The target is an HTH arsR-type domain-containing protein from Bacillota.

Target sequence: MDNKPNKEQIIDIFRQCIPFFNVLADENRQNIIMLLAEEEEGLNVNKITEGISLSRPAISHHLKILKQAGFVGIKKVGTENFYFLTLKSPIEKIKLLMSFIEGTCHFR

Starting binder: DLLRELASFLTDPTIRGGFILLVLAAYASSRRGARILREARRGASSLEERARRVLERAEREGSDERDVRFLRTGFEIFRAAEALRQ

The predicted pose of the binder on its target:
């Protein structure tokens, strides 16, 4: 029954998300994610640099980590790369997980 | 029992911070969520405070019941983790 996880399966899925939480446990990566979450259209590196007190190479390093973990996508607009939060893997997984928890627990 | 099990993975405050950030990022994947997250920045000195303000705002404004329940579920897990730290 693939659409009806038991309690142990929910816990296991949650445990699988812990590496995602660890990627986001860095304060600079948190700040970058928050900037991108506020802007639906995404931001180029120059705009991200305006919001984060880090060098451009340091910001690029963090963006690479976020992209590799599946939090951030890149699209090319003209000659510039725009970074945006992706609805892929980590976000879809946490949304699905929360729906399972809600369906199993009734919060009052 | 389920909440306690899940909360036990989040007693480390840095991992707990990553968890609540992911919840906020998922909420902000919608236009309404992104706006509420941006507006909750005012006066918030920490990620945890901003998350609390997002939930309060979403509850006040929300006719979007699913999004509010998503946020509430995340916050209940977060709170349970804080209680276990004691």
């Amino acid at each position: 029954m693939d659409n009806k996880p038991n309690k142990e399966q929910i816990i296991d899925i949650f445990r699988q998300c812990i590496p995602f939480f660890n990627v986001l446990a860095d304060e600079n990566r948190q700040n970058i994610i928050m900037l991108l979450a506020e802007e639906e259209e995404g931001l180029n590196v120059n705009k991200i640099t305006e919001g984060i007190s880090l060098s451009r190479p340091a910001i690029s390093h963090h963006l690479k980590i976020l992209k590799q973990a599946g939090f951030v996508g890149i699209k090319k607009v003209g000659t510039e790369n725009f970074y945006f939060l992706t609805l892929k893997s980590p976000i879809e997984k946490i949304k699905l997980l929360m729906s399972f928890i809600e369906g199993t627990c009734h919060f009052r | 029992d389920l909440l306690r099990e899940l909360a036990s993975f989040l007693t480390d405050p840095t991992i707990r911070g990553g968890f609540i950030l992911l919840v906020l990022a998922a909420y902000a994947s919608s236009r309404r969520g992104a706006r509420i997250l941006r507006e909750a920045r005012r006066g918030a000195s920490s990620l945890e405070e901003r998350a609390r303000r997002v939930l309060e705002r979403a509850e006040r404004e929300g006719s979007d019941e699913r999004d509010v329940r998503f946020l509430r579920t995340g916050f209940e897990i977060f709170r349970a983790a804080e209680a276990l730290r004691q």

All structures and mutation effects here come from computation, and none has been measured experimentally.

## Candidate 1

L10K/L22M/R31S scores below the starting design, which remains the baseline. The binder's L10 lies against target F14 and F21, and lysine gives up that hydrophobic contact, a likely cost. M22 keeps leucine's partners and adds target F20, while binder position 31 only grazes target E40 with either side chain.

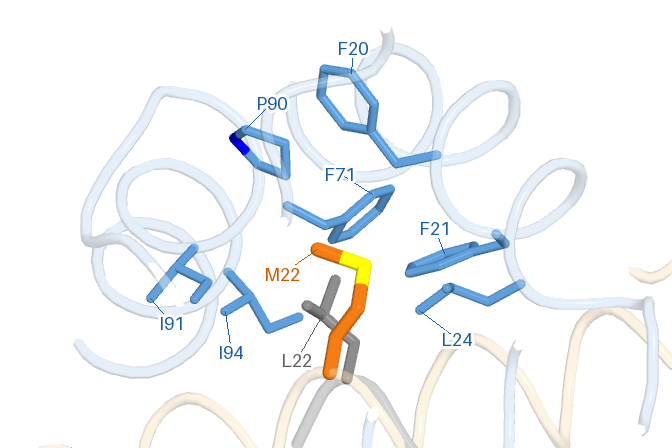
Binder L22M near target F20, F21 and L24, with the old side chain gray, the new one orange and target residues blue. These views use one predicted model apiece and draw its polar contacts as dashes; only those that persist from model to model count as bonds in the text.

## Candidate 2

With I15L/L47V, predicted affinity rises, and this becomes the baseline. In binder helix 2, L15 retains target F21 and N22 and also reaches I18, perhaps because leucine branches farther from the backbone. The shorter V47 leaves target M34. L15 is the likelier contributor, though neither mutation is tested alone.

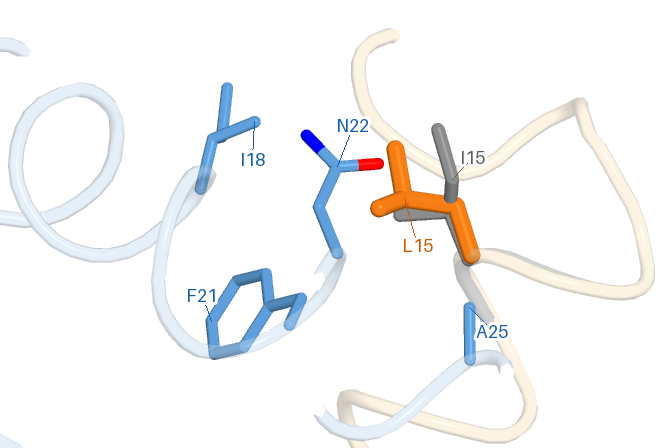
Binder I15L beside target I18, F21, N22 and A25.

## Candidate 3

F19I/R69N/I77V makes the modelled interface deteriorate sharply. No reliable pose emerges, so only the old contacts offer clues. Binder F19 rests on target F14, F21 and M98, I77 touches M98, and R69 pairs with target E102. Shrinking all three plausibly removes too much support.

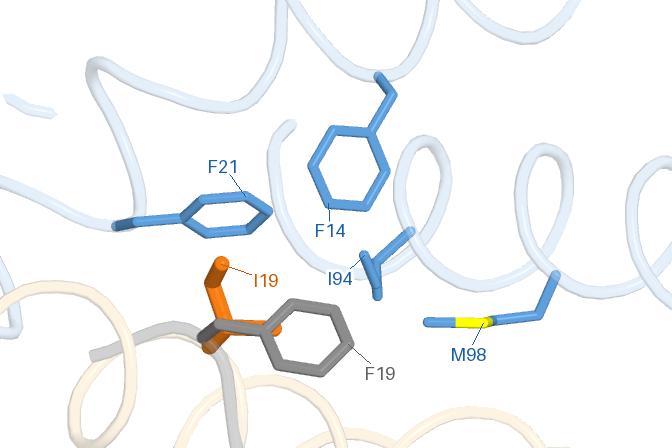
Binder F19I, overlaid on the earlier pose, with target F14, F21, I94 and M98.

## Candidate 4

Predicted affinity falls steeply for D1A/R31E/R69F. The binder's R31 and R69 form salt bridges to target E40 and E102, and both disappear. F69 does lie against target I101, E102 and H106, but a ring cannot complement a charge. A1 loses only a glancing contact with target K7.

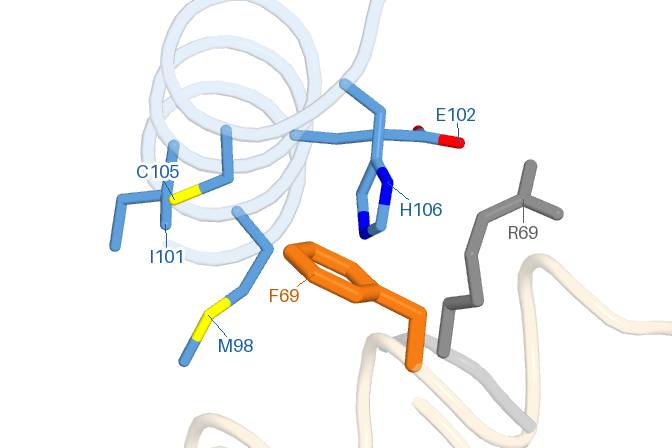
Binder R69F near target I101, E102 and H106.

## Candidate 5

F9R/F70M scores below the baseline. In binder helix 1, R9 keeps target I11 and F14, loses I18, and brings a positive charge near R15. In helix 5, M70 holds target M98 but lets go of I94 and K95, which the broader ring covers. Either change could be responsible.

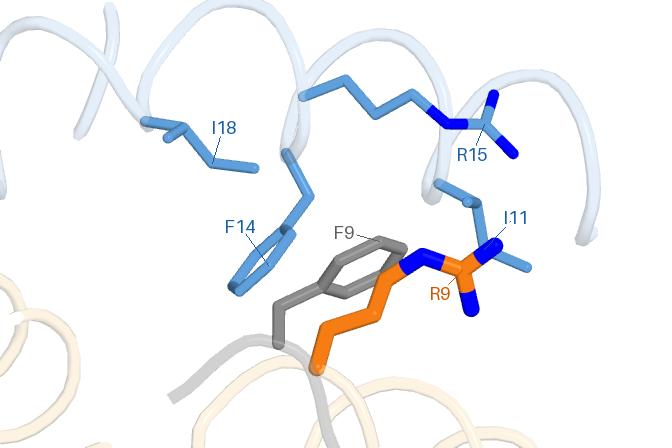
Binder F9R with target I11, F14, R15 and I18.

## Candidate 6

For L15E/R69Q/E76N, predicted affinity decreases greatly. Binder E15 hydrogen-bonds to target N22 but abandons the hydrophobic I18 and F21. Neutral Q69 touches target E102 without a salt bridge, and the shorter N76 slips off target F107. The new hydrogen bond appears to be poor compensation.

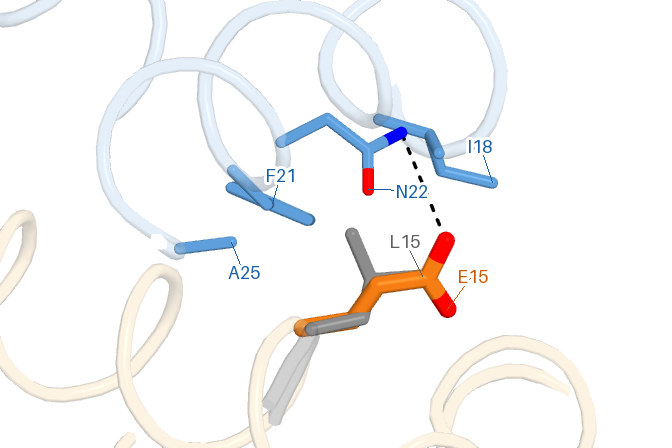
Binder L15E facing target I18, F21 and N22.

## Candidate 7

The modelled interface deteriorates markedly with E5L/E76Q. Binder L5 still touches target I11 but cannot make glutamate's salt bridge to K7. The binder's L2 and L6 also lose target I11, suggesting that helix 1 sits less snugly. Q76 keeps target F107, so contacts reveal no cost there.

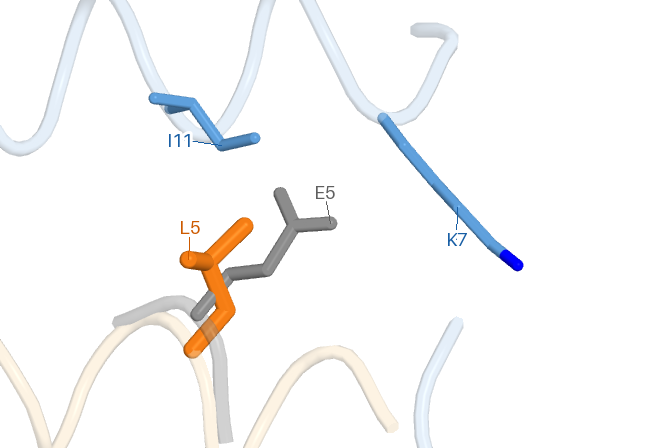
Binder E5L next to target K7 and I11.

## Candidate 8

L6I/F9H lowers predicted affinity. Both binder positions lose target I11, and the smaller, more polar H9 also leaves R15 and I18, retaining only F14. This hydrophobic stretch of the target seems less well covered.

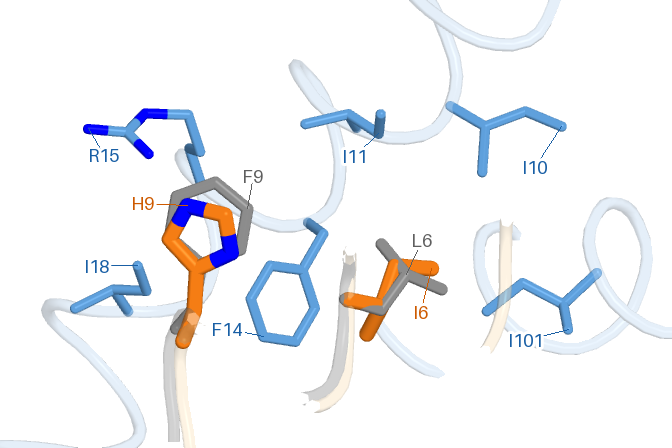
Binder L6I and F9H against target I11, F14 and I18.

## Candidate 9

L22A/R38Y/R69A scores below the baseline. Binder L22 nestles among target F21, L24, F71 and I94, whereas alanine reaches only F21, probably leaving a gap. Y38 loses arginine's hydrogen bond to the backbone of target E38, and A69 forfeits the salt bridge to target E102.

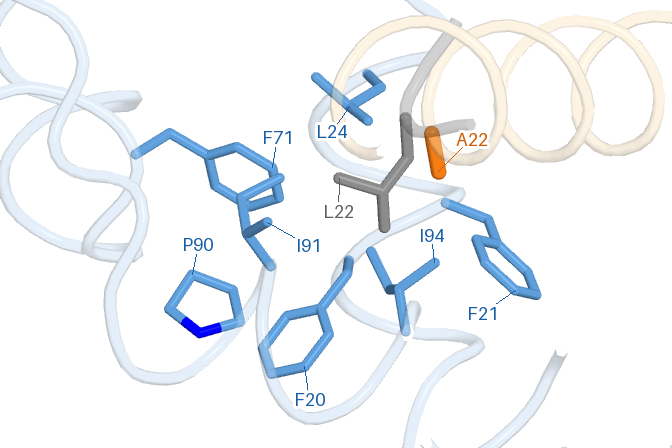
Binder L22A among target F21, L24, F71 and I94.

## Candidate 10

Predicted affinity falls a long way with A28M/R66Q. Binder M28 makes fuller contact with target A37, and Q66, replacing an arginine with no stable partner, brushes target E102. Neither explains the drop directly. The effect may be indirect, since binder R69 loses its bridge to E102 and binder L24 leaves target M34.

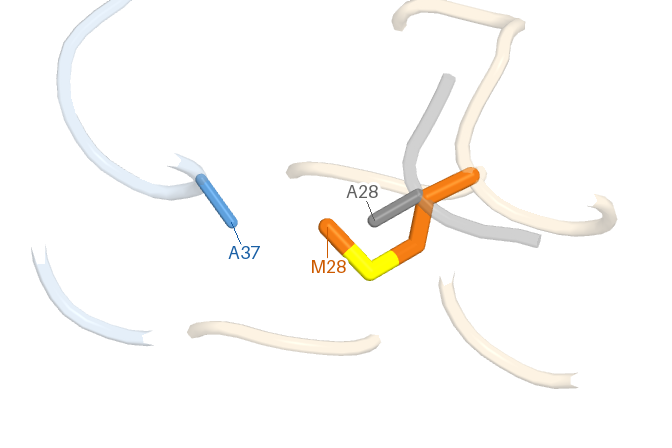
Binder A28M beside target A37.

## Candidate 11

A26E/R38K scores far below the baseline. Binder E26 gains a salt bridge to target K95, and K38 gains one to target E39. However, the hydrogen bonds from binder S29 to K95 and from binder position 38 to the target's E38 backbone vanish. New charge pairs may not repay the interactions they displace.

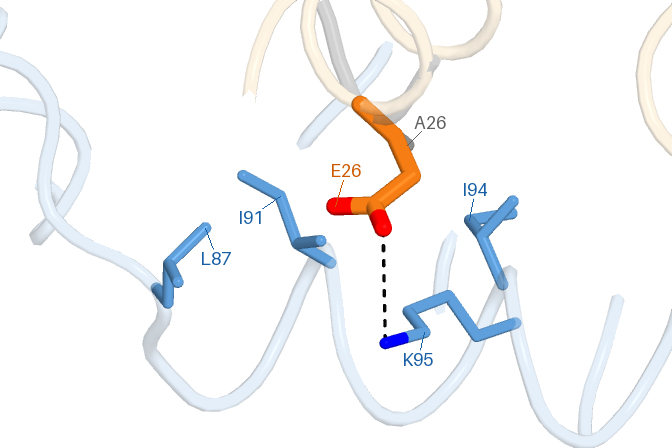
Binder A26E near target I91 and K95.

## Candidate 12

With A34K/R38E, predicted affinity decreases. In binder helix 3, K34 forms a salt bridge to target E40, but the new glutamate at 38 loses contact with the target's own E38, as charge repulsion would suggest. Binder R50 also loses its bridge to that target residue.

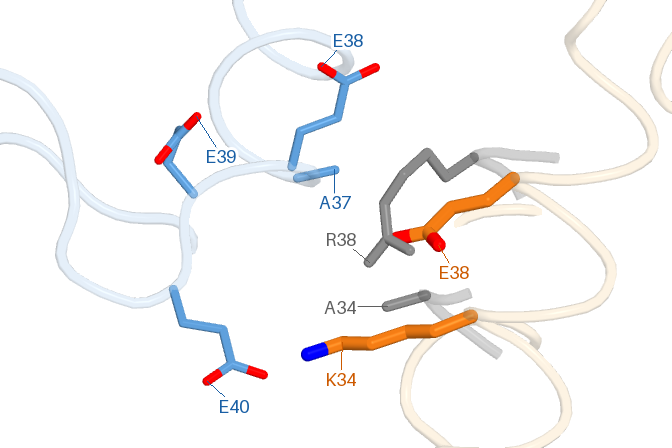
Binder R38E and A34K opposite target E38, E39 and E40.

## Candidate 13

L6P/F19V/A28R causes the modelled interface to deteriorate severely, leaving no dependable pose. Proline probably disrupts binder helix 1 where L6 meets target I11, F14 and I101. Valine removes the ring lying on target F14, F21 and M98, and arginine adds bulk near target A37. Their separate effects are unknown.

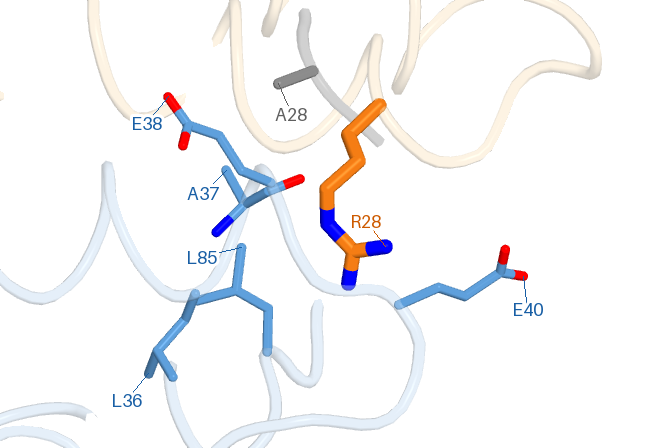
Binder A28R near target A37, E38 and E40.

## Candidate 14

Predicted affinity falls with L3F/E5A/R50T. Binder F3 touches target F107 just as leucine does, adding no new partner. A5 loses the salt bridge to target K7, and T50 keeps target M34 but loses the bridge to E38. These missing charge pairs are a plausible cause.

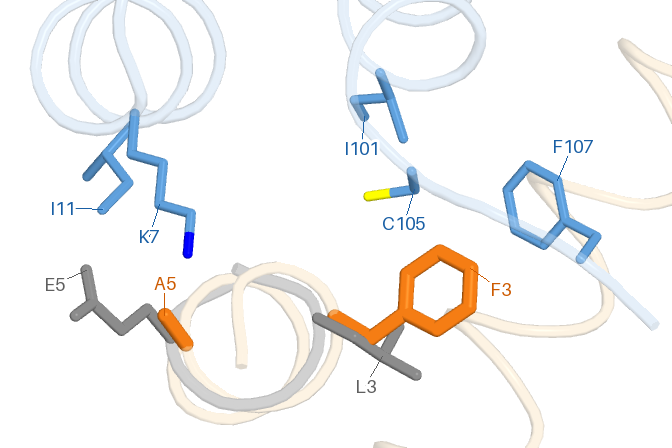
Binder L3F and E5A with target K7, I11 and F107.

## Candidate 15

L2M/F9R/L21W increases predicted affinity and becomes the baseline. Binder W21 keeps target L24 and M34, gives up I33, and hydrogen-bonds to Q30, which leucine's side chain cannot do. Flexible M2 retains target I10, trading I11, T104 and C105 for K7 and I101. Nearby, binder L6 gains target L97, and binder L22 gains F20.

R9 again sits near target R15, as in candidate 5, so it may be merely tolerated. The gain cannot be assigned to one mutation.

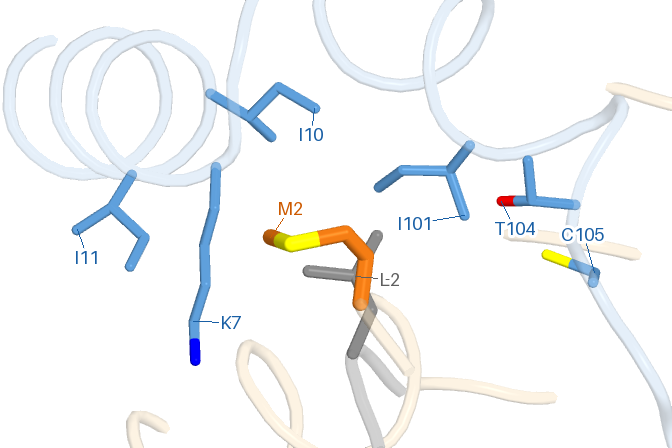
Binder L2M with target K7, I10, I11 and I101.

## Candidate 16

L15A/F19L/E76D scores well below the baseline. Binder position 15 now only skims the target, so alanine changes little contact. L19 keeps target F21 and picks up F14 but loses I94 and M98, suggesting that leucine cannot span what the ring does. The shorter D76 leaves target F107.

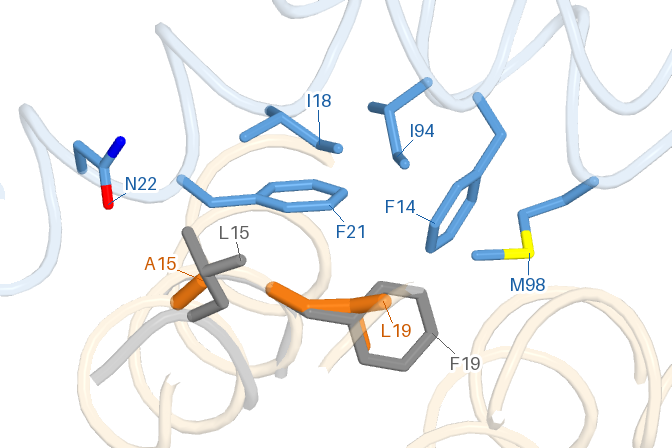
Binder F19L and L15A near target F14, F21, I94 and M98.

## What the predictions favor

The best design is candidate 15, which carries L2M/F9R/I15L/L21W/L47V and scores far above the start.

Final binder: DMLRELASRLTDPTLRGGFIWLVLAAYASSRRGARILREARRGASSVEERARRVLERAEREGSDERDVRFLRTGFEIFRAAEALRQ

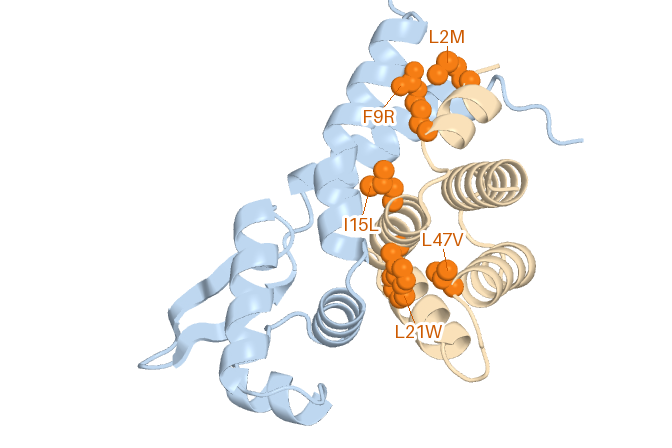
The final complex, with the target pale blue, the binder pale orange and side chains changed from the start as orange spheres.

The predictions favor thorough hydrophobic coverage of target F14, F21, L24, I94, M98 and I101. On the binder, that means leucine at 6, 10 and 22 and phenylalanine at 19 and 70. Methionine suits binder position 2, and tryptophan at 21 combines packing with a hydrogen bond to target Q30.

Around this core, the models favor binder E5 opposite target K7, and arginines at binder 31, 38 and 69 opposite target E40, E38 and E102. Binder E76, against target F107, also seems worth keeping.

They disfavor smaller side chains at binder 19, proline within helix 1, charged replacements for binder L10 or L15, and new salt bridges that displace existing interactions. Because every candidate combines mutations, each of these preferences remains an inference.